The target is a PhoU domain-containing protein from Frankiaceae.

Target sequence: MDDLDAAIAAADADYRRTASAHSQTTDRLVSLLATRIARDVRRVGAFRDATEIGVDSDHQLDVVCTLTAVLADRDGDPAVEQLAAQIRADLLRIGDTGHFHADNRLLQLPRTTSTIRRRQAHAVRPVHAPDCRRD

Starting nanobody sequence: QVQLQESGGGLVEAGGSLRLSCLGSGLFSSLKRNGWFRQAPGKEREFVASIFSRGGYTNYADSVKGRFTISRDNAKNTVYLQMSSLKPEDTAVYYCAGIPRTIFDVWGQGTQVTVSS

Backbone model:
Amino acid sequence: MDDLDAAIAAADADYRRTASAHSQTTDRLVSLLATRIARDVRRVGAFRDATEIGVDSDHQLDVVCTLTAVLADRDGDPAVEQLAAQIRADLLRIGDTGHFHADNRLLQLPRTTSTIRRRQAHAVRPVHAPDCRRD
Amino acid sequence: QVQLQESGGGLVEAGGSLRLSCLGSGLFSSLKRNGWFRQAPGKEREFVASIFSRGGYTNYADSVKGRFTISRDNAKNTVYLQMSSLKPEDTAVYYCAGIPRTIFDVWGQGTQVTVSS
């Protein structure tokens, strides 16, 4: 009777299940690659507290930062160029998954226990009160 | 040196939209990163959004992600915060800030945003 409708519904269910499984495996792969990248980034002493990296359109390391600080960028620090070469294969692999979009070019580096505690325990505090800038 | 001045604050109904502007003077182009922070009465100042001058990378606090958009117009020396789907908990003084070297060291005077329910 409506065997075609039932077949379409079954195929759509299978499609959604497969898409969900693919998304989950993609997320796991990206998370593991980001973990290896985080390890390599944080081995540079000045970048121990890094929580994010900026990745350019060629999937190369461009900036190393936290939520509220710029630790280094490629123009100002030769360590960034050296690190970019070291992690390039991992960044290219993340890029191949389609992970990098316009609003996803700050790659989040997986947290350590101390990184999680520091970020969650402290609201950003101003260095200086802005009210003393009145004319 | 760089000076930052916010504008565009005001009173808006919940669900409404508002665009904040931050005009930079002096060495505005030397800022590596611009940001918006906010402070509600009795609370600590909190991060809202930031944008890098290099590469245009953006970041948002979880509480505003999907509702706020930061942008930068280098020709006008201006940083914008487009706020939409505003909620009463967004009520705060909003500060524009900039990173000349490492941390946010340059601050505007703030602009009040009040979201009525």

All structures, and all judgments of whether an edit strengthens, weakens or maintains binding, are computed rather than measured.

## Mutant 1

The binder receives Arg33Met in CDR1 and Arg101Gly in CDR3. Arg33 hydrogen-bonds to the backbone of target Thr66, Leu67 and Ala69 and rests against Val70, which binder Arg101 only grazes. Predicted affinity increases relative to the starting design, and this mutant becomes the parent.

Met33 keeps only the contact with target Val70, the pose shifts, and binder Asn59 reaches target Leu67. A nonpolar side chain may suit this largely nonpolar stretch, although neither edit can be credited alone.

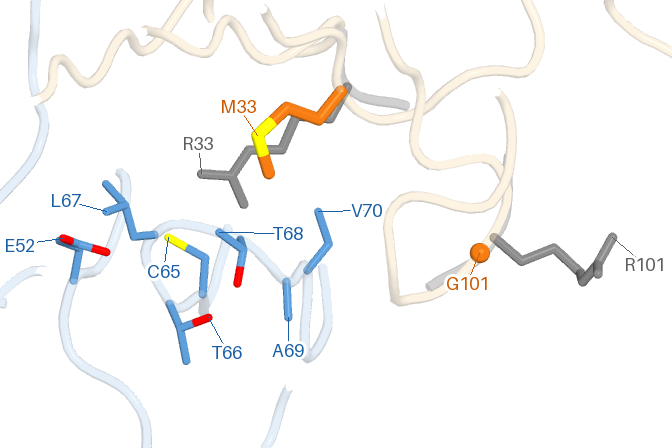
Arg33Met and Arg101Gly near target Cys65 to Val70, with old side chains in gray, new ones in orange and target residues in blue. These views use one predicted model apiece and draw its polar contacts as dashes; the discussion ignores those that don't recur across predictions.

## Mutant 2

A single edit, Phe52Val, is made in binder CDR2, where the phenyl ring lies against target Val63, Cys65 and Val70. The computed outcome is essentially no change in binding, so the parent is kept.

Valine reaches only target Val70. Binder Met33 gains target Thr68 and Ala69, and binder Phe47 also gains Thr68, while binder Ile99 and Thr102 lose their hold around target Val70. These gains and losses may cancel.

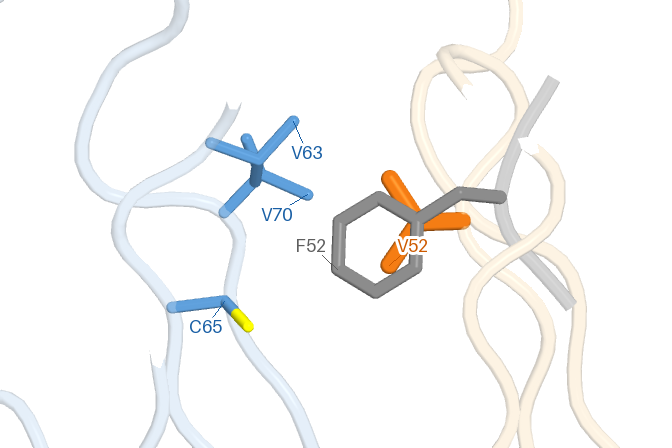
Phe52Val beside target Val63, Cys65 and Val70.

## Mutant 3

Met33Arg and Ile99Gln replace two nonpolar binder residues that meet target Val70, with Ile99 in CDR3 also touching target Ala69. The mutant is predicted to bind far less avidly than the parent and is dropped.

No reliable pose emerges. Placing charged and polar groups together against alanine and valine may cost too much in desolvation.

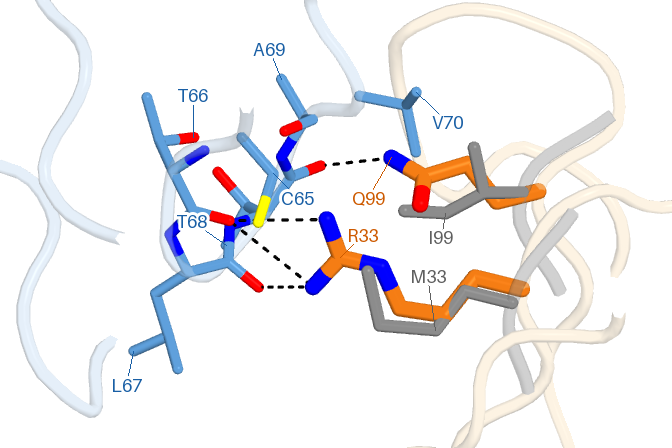
Met33Arg and Ile99Gln with target Cys65 to Val70.

## Mutant 4

Tyr57Met and Thr58Ser alter binder CDR2. Tyr57 spans target Gly54, Val55, Asp62, Val63, Arg105 and Leu106 and hydrogen-bonds to Asp62, while the backbone of binder Thr58 bonds to target Asn104. Modelling suggests that the pair renders the binder less potent than the parent, which is retained.

Met57 touches only target Gly54, Val63 and Leu106, and Ser58 merely brushes target Asp103 and Leu106. The pose moves, and binder Arg54 loses packing with target Val63 and Asp73. Loss of the broad ring and its hydroxyl is a plausible cause, though the serine may contribute.

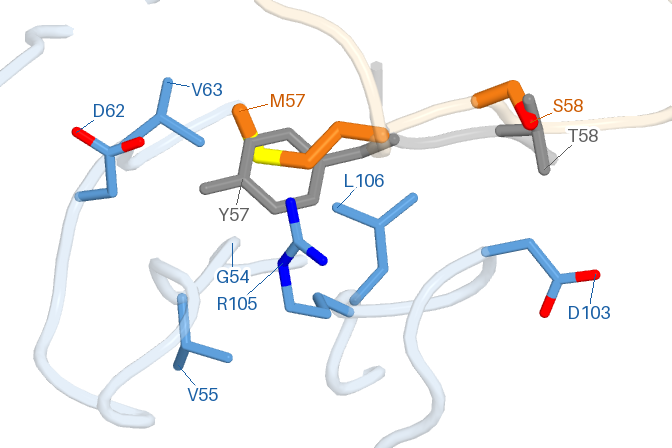
Tyr57Met and Thr58Ser among target Gly54, Asp62, Val63, Asp103 and Leu106.

## Mutant 5

The binder edits are Met33Gln and Ile99Ser. Both old side chains contact target Val70, and the isoleucine also meets Ala69. The pair amounts to a large predicted downgrade from the parent and is not carried forward.

The complex cannot be modelled with confidence. Polar replacements probably strip hydrophobic cover from target Val70, but their separate effects are unresolved.

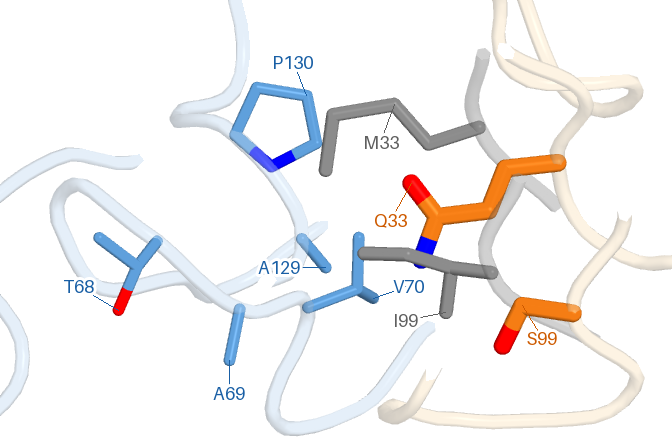
Met33Gln and Ile99Ser near target Thr68, Ala69 and Val70.

## Mutant 6

Lys32Met changes a binder CDR1 residue that leans on target Val70, and Thr102Lys changes a CDR3 residue joined to that valine by a backbone-to-backbone hydrogen bond. Benchmarked against the parent, the mutant ranks lower for predicted binding and is set aside.

Both interactions persist, and Lys102 adds a hydrogen bond to the backbone of target Leu71. However, the binder shifts and its Arg54 leaves target Val63. The contacts do not clearly explain the decline.

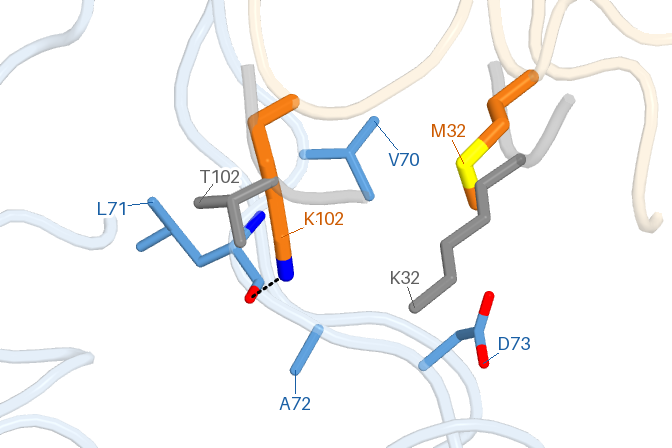
Lys32Met and Thr102Lys alongside target Val70 to Asp73.

## Mutant 7

Ser50Leu and Tyr57Met are combined in binder CDR2. Ser50 only skims target Leu67, whereas Tyr57 covers the patch around target Asp62, Val63 and Leu106. Predicted affinity falls sharply relative to the parent, which stays in place.

No dependable binding mode is found. Tyr57Met also occurs in the less impaired mutant 4, so leucine may add crowding near target Leu67.

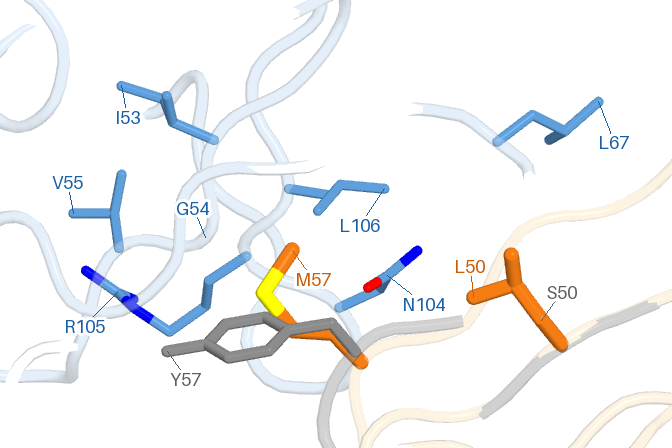
Ser50Leu and Tyr57Met laid onto the parent's pose, near target Gly54, Val55, Leu67 and Leu106.

## Mutant 8

Two edits are made to the binder, Asn59Leu in CDR2 and Asp105Glu in CDR3. Asn59 hydrogen-bonds to target Glu52 and touches Leu67 and Leu106, while binder Asp105 has no lasting target contact. The computed outcome is an improvement, and both edits enter the parent.

Leu59 gives up the hydrogen bond but sits against the same target residues, and Glu105 still has no steady partner on the target. A better hydrophobic fit to the target leucines is the likelier explanation, although the edits are not tested separately.

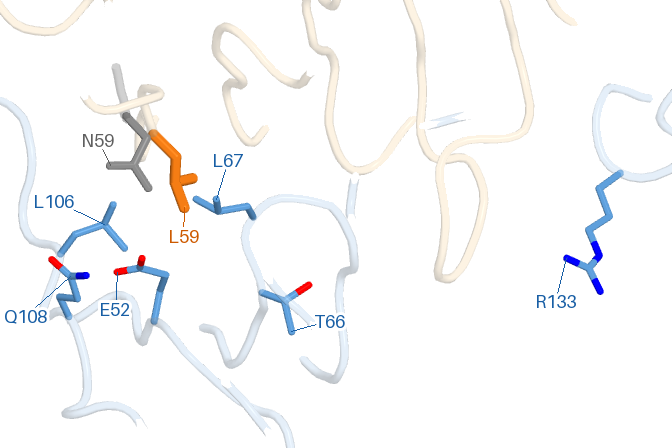
Asn59Leu with target Glu52, Leu67 and Leu106.

## Mutant 9

Gly101Ala adds a methyl group to a binder residue that scarcely reaches target Val70. The mutant is expected to bind about as well as the parent, so glycine stays.

Alanine remains equally peripheral, which probably explains the tolerance. A salt bridge forms between binder Lys32 and target Asp73 without evident benefit.

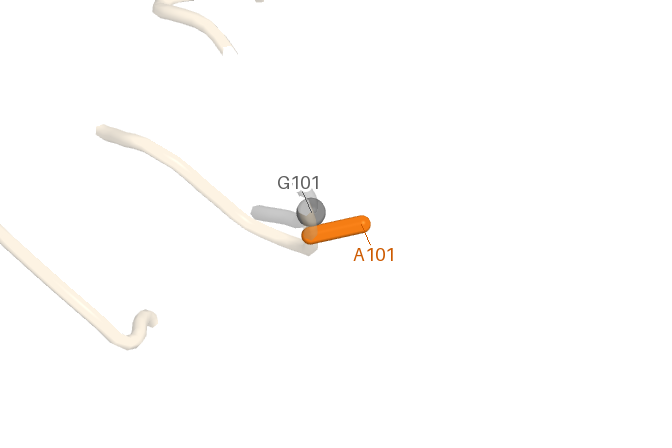
Gly101Ala, with no target residue close enough to be drawn.

## Mutant 10

Phe52Val is now made in the binder carrying Leu59 and Glu105, again removing a ring that contacts target Val63, Cys65 and Val70. The edit is predicted to render the binder more potent than the parent, and it is adopted.

Val52 retains only target Val70, while binder Met33 spreads onto target Leu67, Thr68 and Ala69. Binder Lys32 and Ile99 lose their packing around target Val70. The smaller residue may let this target segment settle against the methionine. Because the same edit is neutral in mutant 2, its benefit appears to depend on binder Leu59, Glu105 or both.

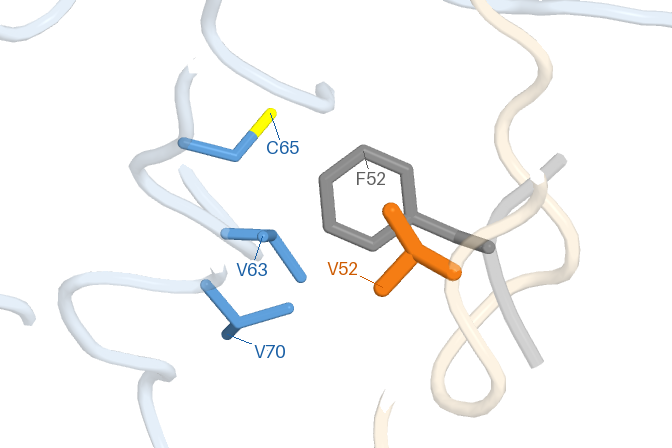
Phe52Val next to target Val63, Cys65 and Val70.

## Mutant 11

Met33Tyr and Ser50Tyr introduce aromatic rings into the binder. Met33 lies along target Leu67 to Val70, and Ser50 now hydrogen-bonds to the backbone of target Leu67. The edits represent a severe downgrade in modelled binding, leaving the parent unchanged.

The binder has no convincing placement. Two bulky rings directed at the same short target segment probably cannot be accommodated.

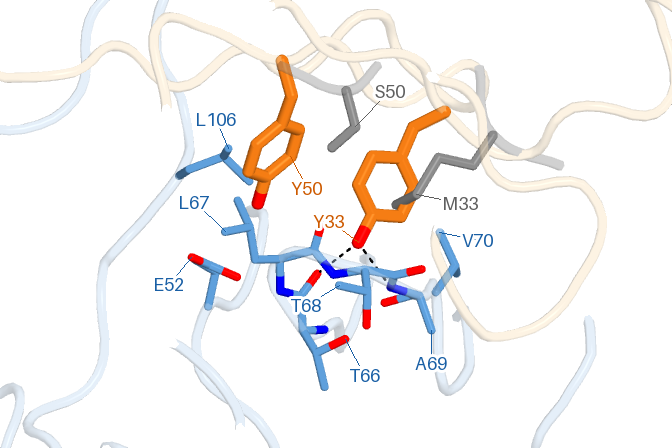
Met33Tyr and Ser50Tyr near target Thr66 to Val70.

## Mutant 12

Thr58Leu and Leu59Asp alter adjacent binder residues. Thr58 hydrogen-bonds to target Asn104 through both backbone and side chain, and Leu59 nestles against target Glu52, Leu67 and Leu106. Compared with the parent, the mutant ranks far lower for predicted binding and is discarded.

Its pose is too uncertain to assign contacts. Aspartate would put a negative charge beside a glutamate and two leucines, a likely source of repulsion and lost packing.

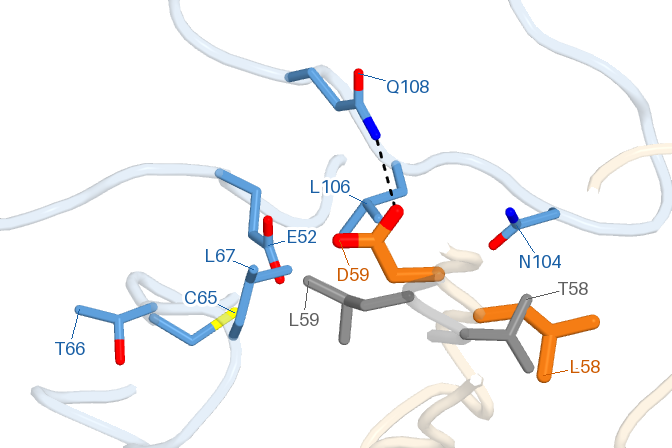
Thr58Leu and Leu59Asp with target Glu52, Leu67, Asn104 and Leu106.

## Mutant 13

The binder receives Val52Pro and Tyr57Leu. Val52 touches target Val70, and Tyr57 provides broad packing and the hydrogen bond to target Asp62. Computed affinity is greatly decreased relative to the parent, and neither edit is kept.

No trustworthy complex results. Proline may distort CDR2, and leucine supplies neither a flat ring nor a hydroxyl, so either could be responsible.

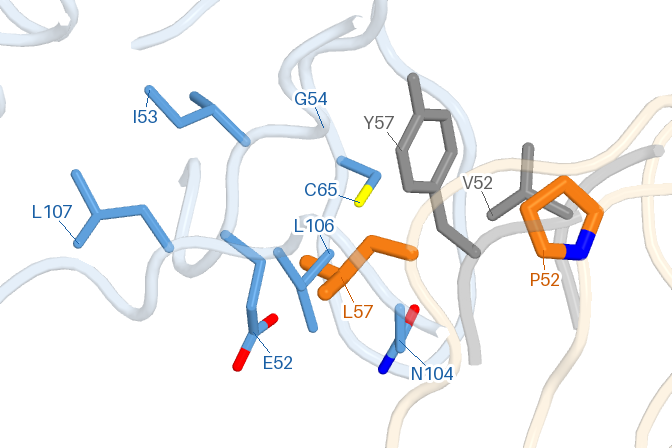
Val52Pro and Tyr57Leu laid onto the parent's pose, near target Gly54, Cys65 and Leu106.

## Mutant 14

Lys32Asn is made at a binder position that now has only glancing contact with target Val70. The predicted outcome is no appreciable change in binding, and the parent keeps lysine.

Asparagine likewise only grazes the valine, suggesting that this side chain matters little here. Elsewhere, binder Trp107 gains contact with target Ala129.

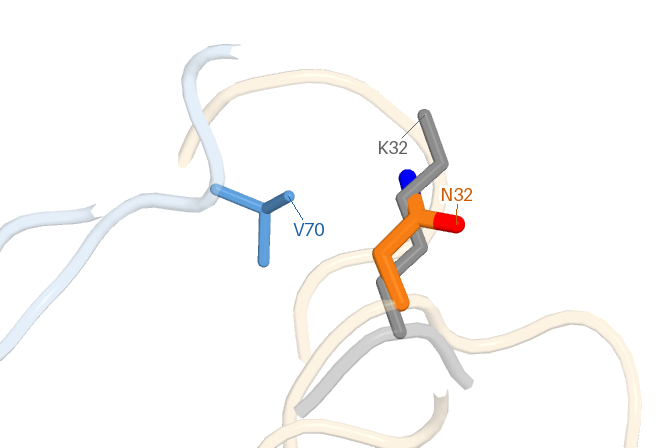
Lys32Asn beside target Val70.

## Mutant 15

Met33Arg and Leu59Asn restore two starting residues of the binder. Met33 covers target Leu67 to Val70, and Leu59 meets target Glu52, Leu67 and Leu106. The mutant is expected to bind much less avidly than the parent and is rejected.

Modelling yields no well-defined pose. Both restored residues make contacts in the starting design, so the surrounding sequence seems to matter. With binder Phe52 gone, the interface may rely more on hydrophobic packing around target Leu67.

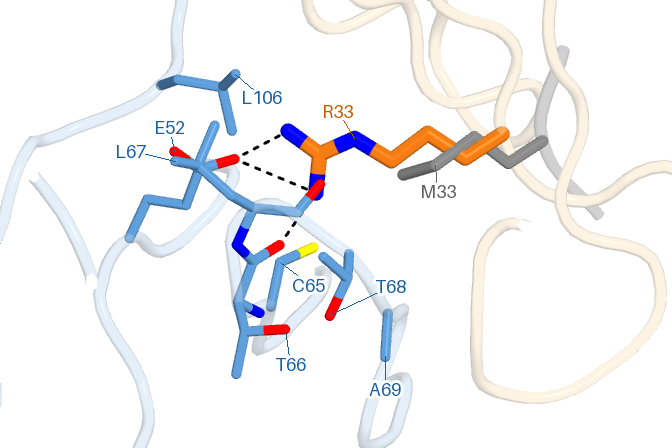
Met33Arg near target Cys65 to Ala69, Glu52 and Leu106.

## Mutant 16

Thr58Leu alone replaces the binder threonine whose backbone and side chain both bond to target Asn104. The edit is predicted to leave the binder about as potent as the parent, and it is not adopted.

The pose shifts, but Leu58 keeps the backbone hydrogen bond and rests against target Asn104, perhaps offsetting the lost hydroxyl. This tolerance points to Leu59Asp as the main liability in mutant 12.

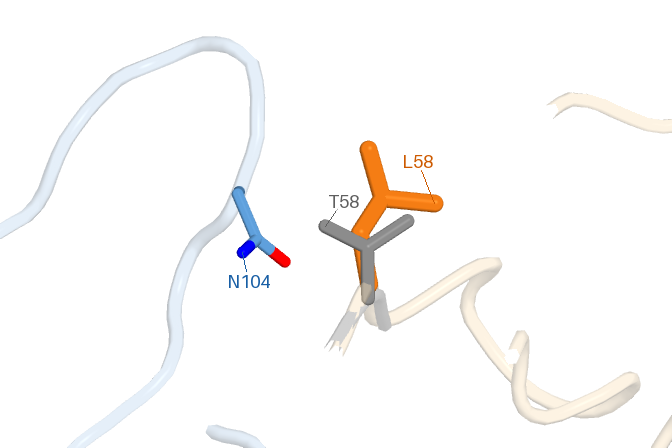
Thr58Leu beside target Asn104.

## Final design and interface preferences

The best design is mutant 10, which carries Arg33Met, Phe52Val, Asn59Leu, Arg101Gly and Asp105Glu. It is predicted to bind far better than the starting nanobody, with a confidently modelled interface.

Final sequence: QVQLQESGGGLVEAGGSLRLSCLGSGLFSSLKMNGWFRQAPGKEREFVASIVSRGGYTLYADSVKGRFTISRDNAKNTVYLQMSSLKPEDTAVYYCAGIPGTIFEVWGQGTQVTVSS

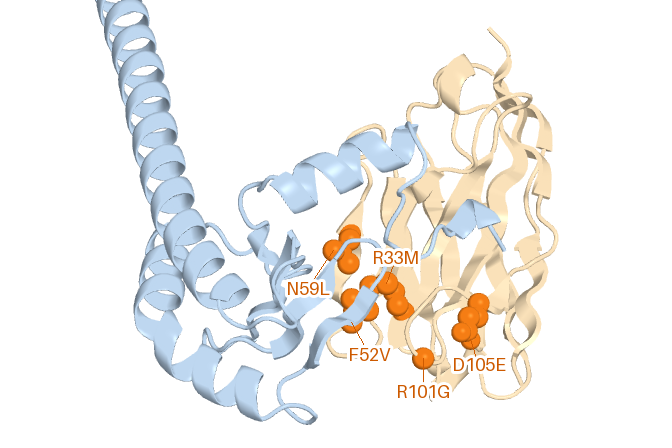
The whole final complex, with the target in pale blue, the binder in pale orange and side chains that differ from the start as orange spheres.

The predictions favor nonpolar side chains of moderate size around target Leu67 to Val70 and Leu106: methionine at binder position 33, leucine at 59 and, in the final sequence context, valine at 52. They also favor keeping binder Tyr57, for its broad packing and hydrogen bond to target Asp62, and the small binder Ser50, which bonds to the backbone of target Leu67. Binder position 58 accepts threonine or leucine, both preserving the backbone bond to target Asn104, and the peripheral binder positions 32 and 101 tolerate asparagine and alanine, respectively.

Other modelled contacts are untested by edits. Binder Phe47 and Phe104 lie against target Thr68, binder Arg54 forms salt bridges with target Asp62 and Asp75, and binder Asp62 pairs with target Arg111 and Arg119.

Judging from paired edits, the predictions disfavor charged or polar residues at binder positions 33 and 59, added bulk at 33 and 50, proline at 52 and replacement of Tyr57. Polar residues at binder position 99 are also suspect, but they appear only alongside the loss of Met33.